Client: How does a small helical binder hold a site where greasy side chains on strands and loops lie right beside charged ones? The target is the ribosomal protein S18 acetylase RimI from Flavobacteriaceae.

Target sequence: MLVFREAKSTDVDRIANLHAQSWQQNYRGSFSDKFLDNEVLDDRLTVWHERFNNPKENQHIVIAEENGQLLGFICSYFKESAIYGTYLDNLHVSDAAKGKGIGTKLMGKLAQEINGRNYKNGFYLWVLNTNYAAISFYDRIGGKSLETVEANDIGDTVFQKTRYVWKDMNVFLKVVNTKIRIER

Starting minibinder: DVEDEAKEILEDYPSEERNEVFYAFKFLFEDDSEKFLDAVREAKENGLKDLDDDEKDEFYLYVREELEEQ

Here is the predicted structure of the unmutated complex.
């Protein structure tokens, strides 16, 4: 049975492994092969253990799992921007979850949580410009590209990233509910 | 056009800060060019580039609330 729930500290290694695997598969050319092949798992384990051991007040992590298998996760920080709203830091879905709409459902859970807290603003994220699959996905679910900047704060290379914004959670949820229905 | 006018108003800002202000107001007032330009002029007139991050956040929220009431 497919389950969505808040992450527990016992999920930390599974989340770090999925995150590392997702970077290895999707960020070739954006990060060095040395980093991706030799370092990324230890890097993600360090980051995720810190997030679980010393969580920020506004941190929120939800996982999707089915029959004990992790299918995806979303990590966000409520009201991280006074202007743009909740920061969606990570959204990663396993290959096993393809065709199940897990990414869309996880973002829907985030939007529902923002509405349930009566926050005025929506959510935003940064996507690497070379992550064409993620960009295509965000475009399909009504994301709006706002600005592109140069950055070097992830991995060991300089890259370009684009801020995507979703301003109205009710509009977003209508798009998500239509897409989930079609994908059934 | 409206975006060119906004960039001209902010031309004396350092480029990073100019982009920050421009995209913040474009986001806040994307459907209302008059409010967008009014917000940009307000930022210029009140010396927004000289404020710290907390003061800038207060200014953005203030401008949003004032212009939404119109």
């Amino acid at each position: 049975m497919l389950v969505f729930r808040e992450a527990k500290s016992t999920d930390v290694d599974r989340i770090a492994n999925l995150h590392a695997q997702s970077w290895q598969q999707n960020y070739r050319g954006s990060f060095s092969d040395k980093f991706l092949d030799n370092e990324v798992l230890d890097d993600r384990l360090t980051v995720w253990h810190e997030r679980f051991n010393n969580p920020k007040e506004n941190q929120h992590i939800v996982i999707a799992e089915e029959n004990g298998q992790l299918l995806g996760f979303i990590c966000s920080y409520f009201k991280e921007s006074a202007i743009y709203g909740t920061y969606l830091d990570n959204l990663h879905v396993s290959d096993a979850a393809k065709g199940k709409g897990i990414g869309t459902k996880l973002m829907g859970k985030l939007a529902q949580e923002i509405n349930g807290r009566n926050y005025k603003n929506g959510f935003y994220l940064w996507v690497l410009n070379t992550n064409y699959a993620a960009i295509s996905f965000y475009d399909r679910i009504g994301g709006k590209s706002l600005e592109t900047v140069e950055a070097n704060d992830i991995g060991d290379t300089v890259f370009q990233k684009t801020r995507y914004v979703w301003k109205d959670m009710n509009v977003f949820l209508k798009v998500v509910n239509t897409k989930i229905r079609i994908e059934r | 056009d409206v975006e060119d006018e906004a960039k001209e108003i902010l031309e004396d800002y350092p480029s990073e800060e100019r982009n920050e202000v421009f995209y913040a107001f474009k986001f806040l007032f994307e459907d209302d060019s008059e409010k967008f330009l009014d917000a940009v002029r307000e930022a210029k007139e009140n010396g927004l580039k000289d404020l710290d991050d907390d003061e800038k956040d207060e200014f953005y929220l203030y401008v949003r609330e004032e212009l939404e009431e119109q």

Consultant: It has to cover the hydrophobic groups while leaving the charges with partners or water. All structures and binding outcomes here are computed, not measured. The binder has 70 residues, and every target residue we discuss is numbered above that.

At the start, the binder's helix 2 lays Y23 against the target's L146 and E147, A24 and L28 against I83, and F27 among I83, Y84, L146, V165 and K167. In the following loop, E30 pairs with the target's K144. From helix 4, D57, Y60 and R64 reach the target's A82, I83 and N121, respectively. Each trial is compared with the reference, the best design so far.

Client: Would D53K tighten or loosen the grip on the target?

Consultant: Tighten it greatly, by prediction, so D53K enters the reference. Neither aspartate nor lysine at this helix 4 position keeps contact with the target, but the binder's D57 and L61 now settle against I83. The charge reversal may act indirectly, by changing how the helix sits.

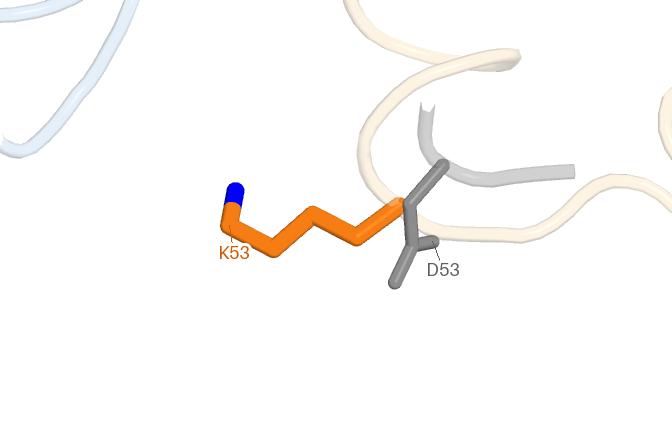
The D53K mutation, with the old side chain gray and the new one orange; target residues, otherwise blue, are too distant to appear. The close-ups each come from a single predicted structure, whose polar contacts are dashed; some don't hold up in repeat predictions, and the text doesn't count them.

Client: Is binding enhanced by F27Y/E30P/Y60M?

Consultant: No, predicted binding is diminished. Tyrosine 27 loses phenylalanine's contact with L146, proline gives up the salt bridges that E30 makes to K144 and K167 in the reference, and methionine only grazes I83, where Y60 rested. This trial cannot apportion the blame.

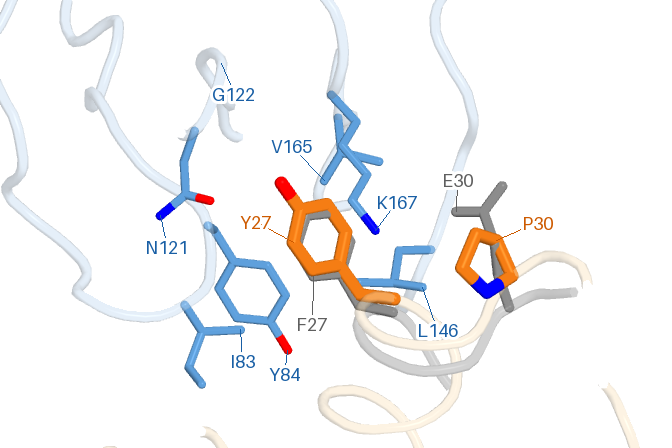
F27Y and E30P, with target residues including I83, Y84, L146, V165 and K167.

Client: Say whether F27Y/E30P/V40A hurts or helps.

Consultant: It hurts badly in the predictions. Tyrosine keeps the contacts of F27 this time, but the salt bridges vanish again, and the binder's L28, D57 and L61 come off I83. Position 40, in helix 3, has no lasting target contact either way, so any effect there is presumably on the binder's own packing.

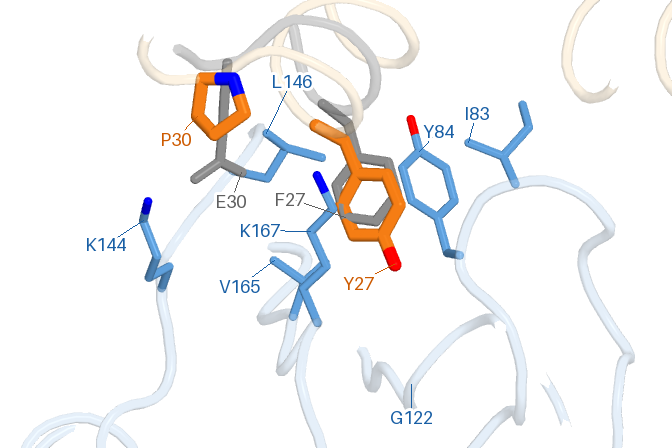
F27Y and E30P, with target residues including I83, Y84, K144, L146 and K167.

Client: Your verdict on E30Q/D57N/L61K: a help, a hindrance, or neither?

Consultant: A large hindrance to computed binding. Neutral glutamine loses the pairing with K144 and K167, asparagine 57 leaves I83 and just brushes A82, and lysine 61 also leaves I83. New contacts, including a salt bridge from the binder's E68 to K167, do not compensate.

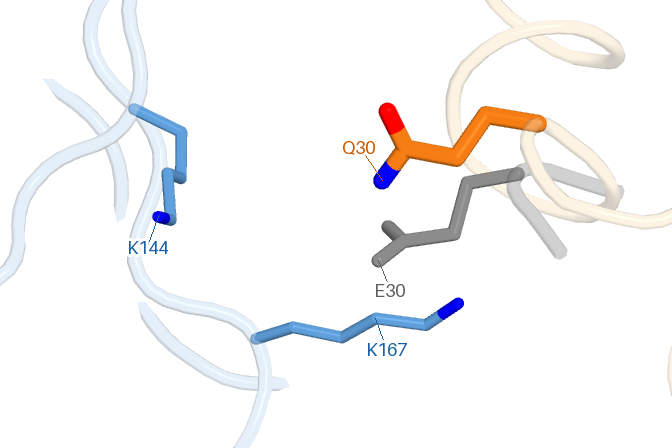
E30Q beside the target's K144 and K167.

Client: Would A24G tighten or loosen the grip?

Consultant: Loosen it sharply, as modelled. The backbone hydrogen bond to Y84 survives, yet the binder's K26 loses L146, E30 loses K144, and D57 loses I83. Glycine favors helices much less than alanine does, so a less steady helix 2 is a plausible cause.

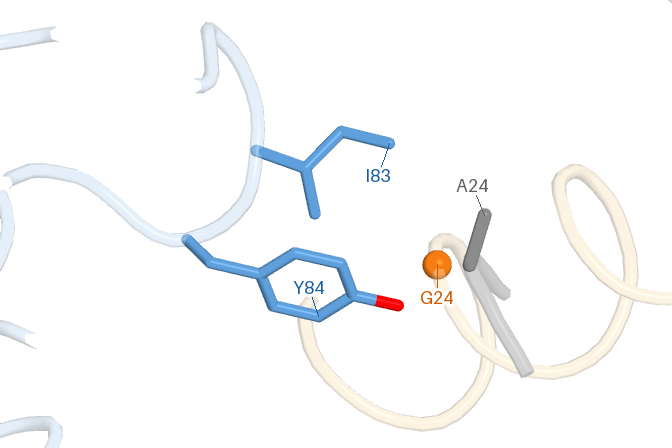
A24G beside the target's I83 and Y84.

Client: Is binding enhanced by L61K alone?

Consultant: No, it is predicted to be greatly diminished. Leucine lies against the target's I83, while lysine finds no stable partner, and D57 slips off I83 too. A flexible, charged side chain seems a poor replacement in this hydrophobic contact.

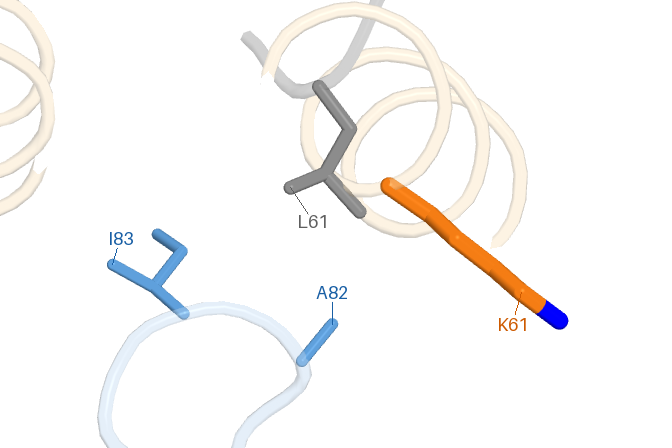
L61K near the target's A82 and I83.

Client: Does V21A hurt or help?

Consultant: It hurts predicted binding severely. Neither residue at this helix 2 position holds the target, but the binder's D57 and L61 both lose I83. Valine may supply internal packing that positions helix 4, though the contacts don't establish that.

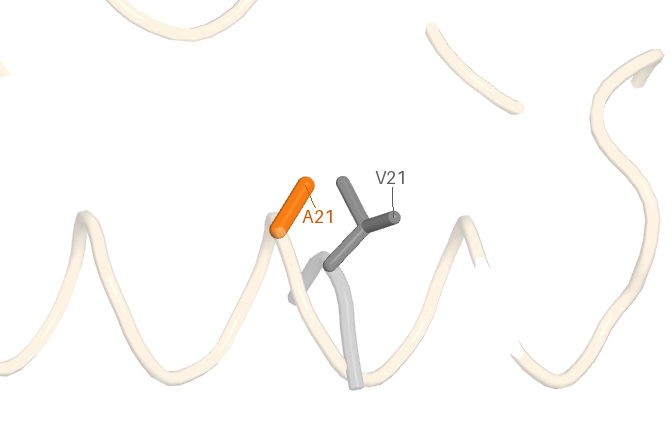
V21A, with no target residue near enough to show.

Client: Is Y23F a help, a hindrance, or neither?

Consultant: Neither, really: expected binding is about the same, and the reference keeps tyrosine. Phenylalanine preserves the packing against L146 and E147 and the backbone hydrogen bond to Y84, so the hydroxyl looks dispensable. The binder's E30 loses its bridge to K144 at no evident cost.

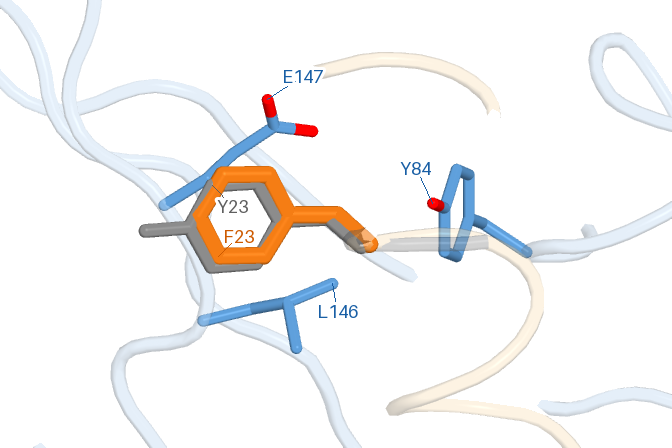
Y23F with the target's Y84, L146 and E147.

Client: Would F27L/L28Q/E30A tighten or loosen the grip?

Consultant: Loosen it drastically, by prediction. The variant cannot be placed reliably on the target, so its contacts are unknown. It gives up the central aromatic ring, a hydrophobic neighbor of I83 and the charge that pairs with the target's lysines, probably too much at once.

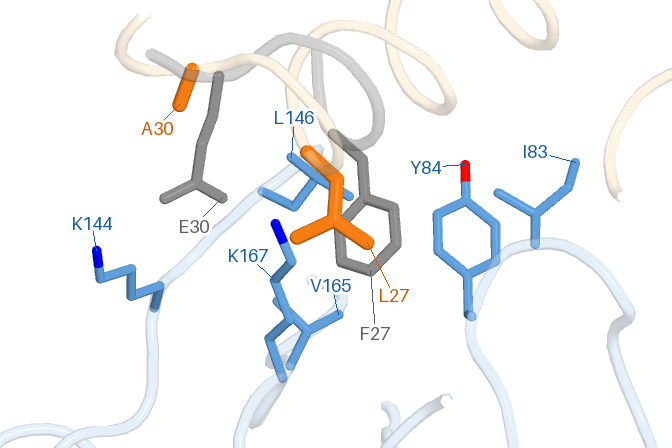
F27L and E30A with the target's I83, Y84, K144, L146, V165 and K167.

Client: Is binding enhanced by F27Y on its own?

Consultant: No, modelled binding is diminished. The ring still meets I83, Y84, V165 and K167, but loses L146, while the binder's D57 and L61 leave I83. The added hydroxyl may be awkward to accommodate in this largely nonpolar spot.

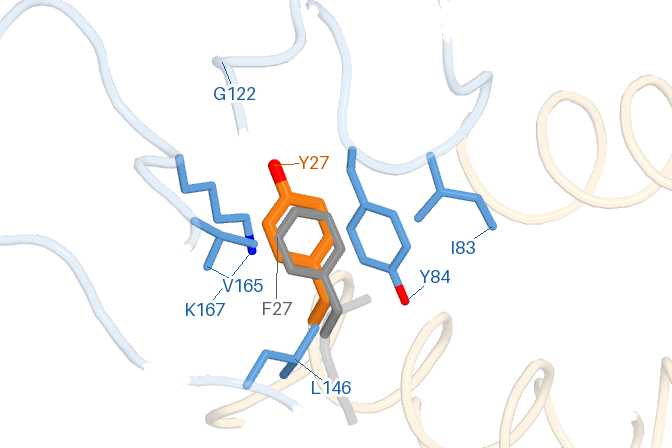
F27Y among the target's I83, Y84, G122, L146, V165 and K167.

Client: Say whether E30P alone hurts or helps.

Consultant: It hurts, the predictions say. Glutamate bridges to K144 and K167 and lies along the latter, whereas proline scarcely reaches K167. Losing the charge is a likely cause, and proline may also constrain the loop, since the binder's K26, D57 and L61 lose packing too.

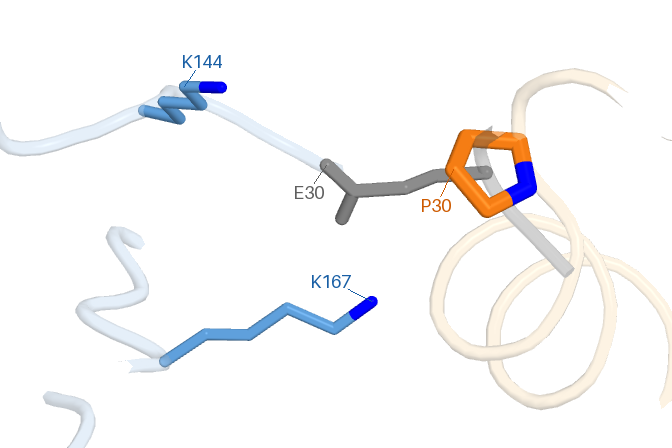
E30P beside the target's K144 and K167.

Client: What is your verdict on L61F?

Consultant: A major hindrance to predicted binding. Phenylalanine fails to keep leucine's contact with I83, and new hydrogen bonds from the binder's R64 to N121 and the I83 backbone do not rescue it. Hydrophobicity alone appears insufficient here; shape probably matters too.

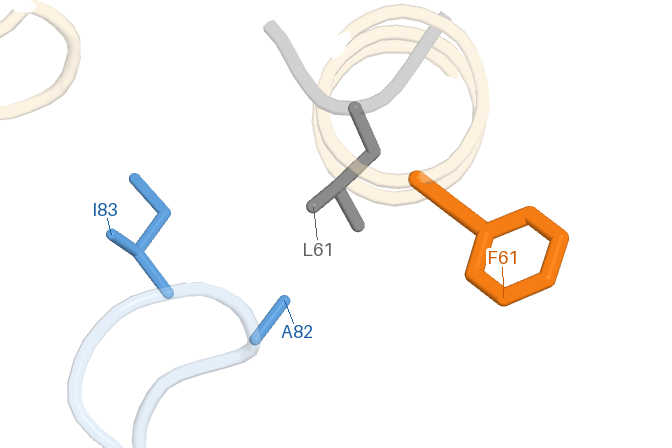
L61F near the target's A82 and I83.

Client: Would L61E tighten or loosen the grip?

Consultant: Loosen it, as computed, though less than lysine or phenylalanine does. Glutamate leaves I83 and only skims A82. Every replacement tried at 61 loses I83, which suggests that leucine's particular fit is what counts.

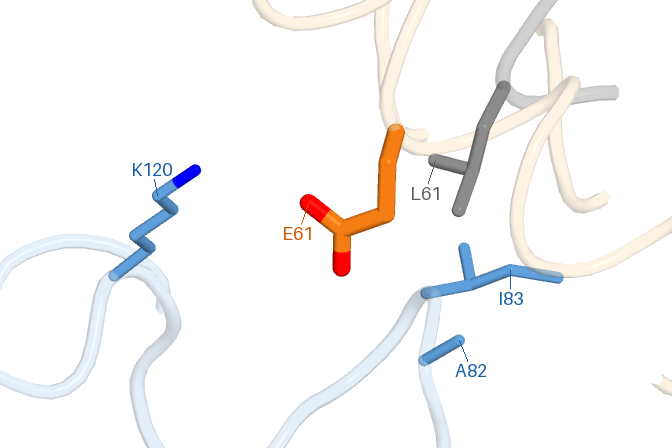
L61E with the target's A82, I83 and K120.

Client: Is binding enhanced by L28Y/Y60I/Y62S?

Consultant: Yes, predicted binding is enhanced, and all three mutations join D53K in the reference. Tyrosine 28 keeps leucine's packing against I83 and adds a hydrogen bond to its backbone. Isoleucine 60 still rests on I83, position 62 has no lasting target contact before or after, and D57 lets go of I83. The new hydrogen bond is an attractive explanation, but no variant isolates it.

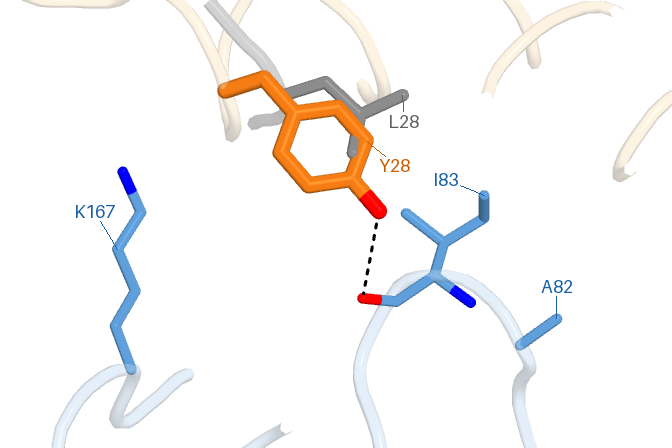
L28Y with the target's A82, I83 and K167.

Client: Does A24G/D54N/D57E hurt or help?

Consultant: It hurts modelled binding heavily. Where aspartate 57 meets only A82, glutamate also reaches I83 and hydrogen-bonds to S81 and the A82 backbone. However, the binder's L61 shifts from I83 to A82. Position 54 stays off the target, and glycine keeps the backbone bond to Y84. Given its earlier result alone, A24G is a reasonable suspect, and the worth of D57E remains open.

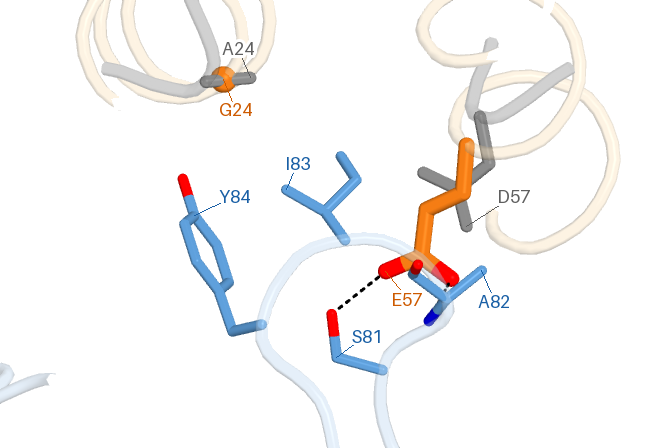
D57E and A24G with the target's S81, A82, I83 and Y84.

Client: Your verdict on Y23W/F27L/Y28M: help, hindrance, or neither?

Consultant: A large hindrance, by prediction. Tryptophan keeps L146 and E147, but leucine 27 loses I83, and methionine 28 touches I83 without tyrosine's hydrogen bond. The binder's K26 also leaves L146. The losses at 27 and 28 could explain it, though their effects cannot be separated from tryptophan's.

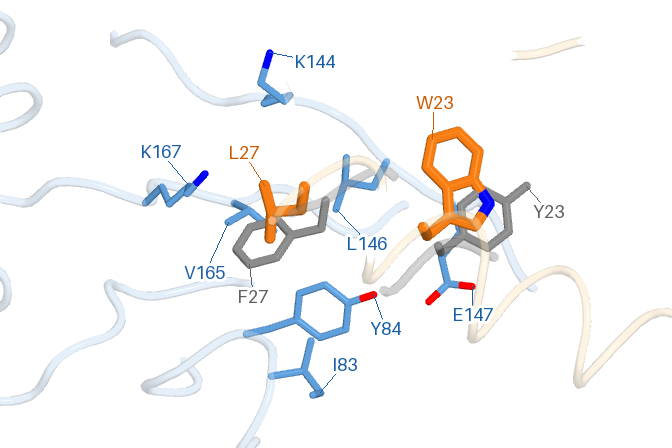
F27L and Y23W, with target residues including I83, Y84, L146, E147 and V165.

Client: Which design comes out best overall?

Consultant: The one carrying L28Y/D53K/Y60I/Y62S, which is predicted to bind far better than the start, with a confidently modelled interface.

Its sequence: DVEDEAKEILEDYPSEERNEVFYAFKFYFEDDSEKFLDAVREAKENGLKDLDKDEKDEFILSVREELEEQ

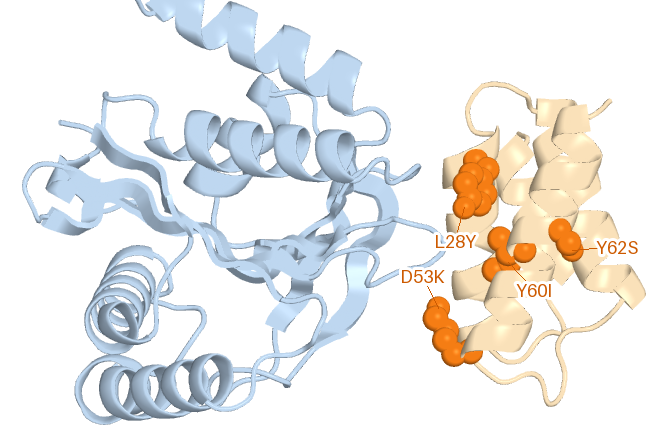
The whole final complex, with the target pale blue, the binder pale orange and the side chains that differ from the start as orange spheres.

Client: So what does this target want from a binder?

Consultant: The predictions favor well-fitted hydrophobic packing around the target's I83 and across L146 and V165. On helix 2, that means phenylalanine at 27, an aromatic ring at 23, where tyrosine and phenylalanine serve alike, and alanine at 24. In the loop, they favor glutamate at 30 to pair with the target's K167. On helix 4, they favor leucine at 61 against I83. Tyrosine at 28, bonding to the I83 backbone, is favored as a package with isoleucine at 60 and serine at 62. Away from the interface, they prefer lysine to aspartate at 53 and valine to alanine at 21.

They argue against glycine at 24, a hydroxyl on the ring at 27, proline at 30, and a charge or an aromatic ring at 61. Leucine at 27 looks risky too, though it appears only alongside other mutations. Extra contacts are no guarantee, since several variants gain hydrogen bonds and are still predicted to bind much more weakly.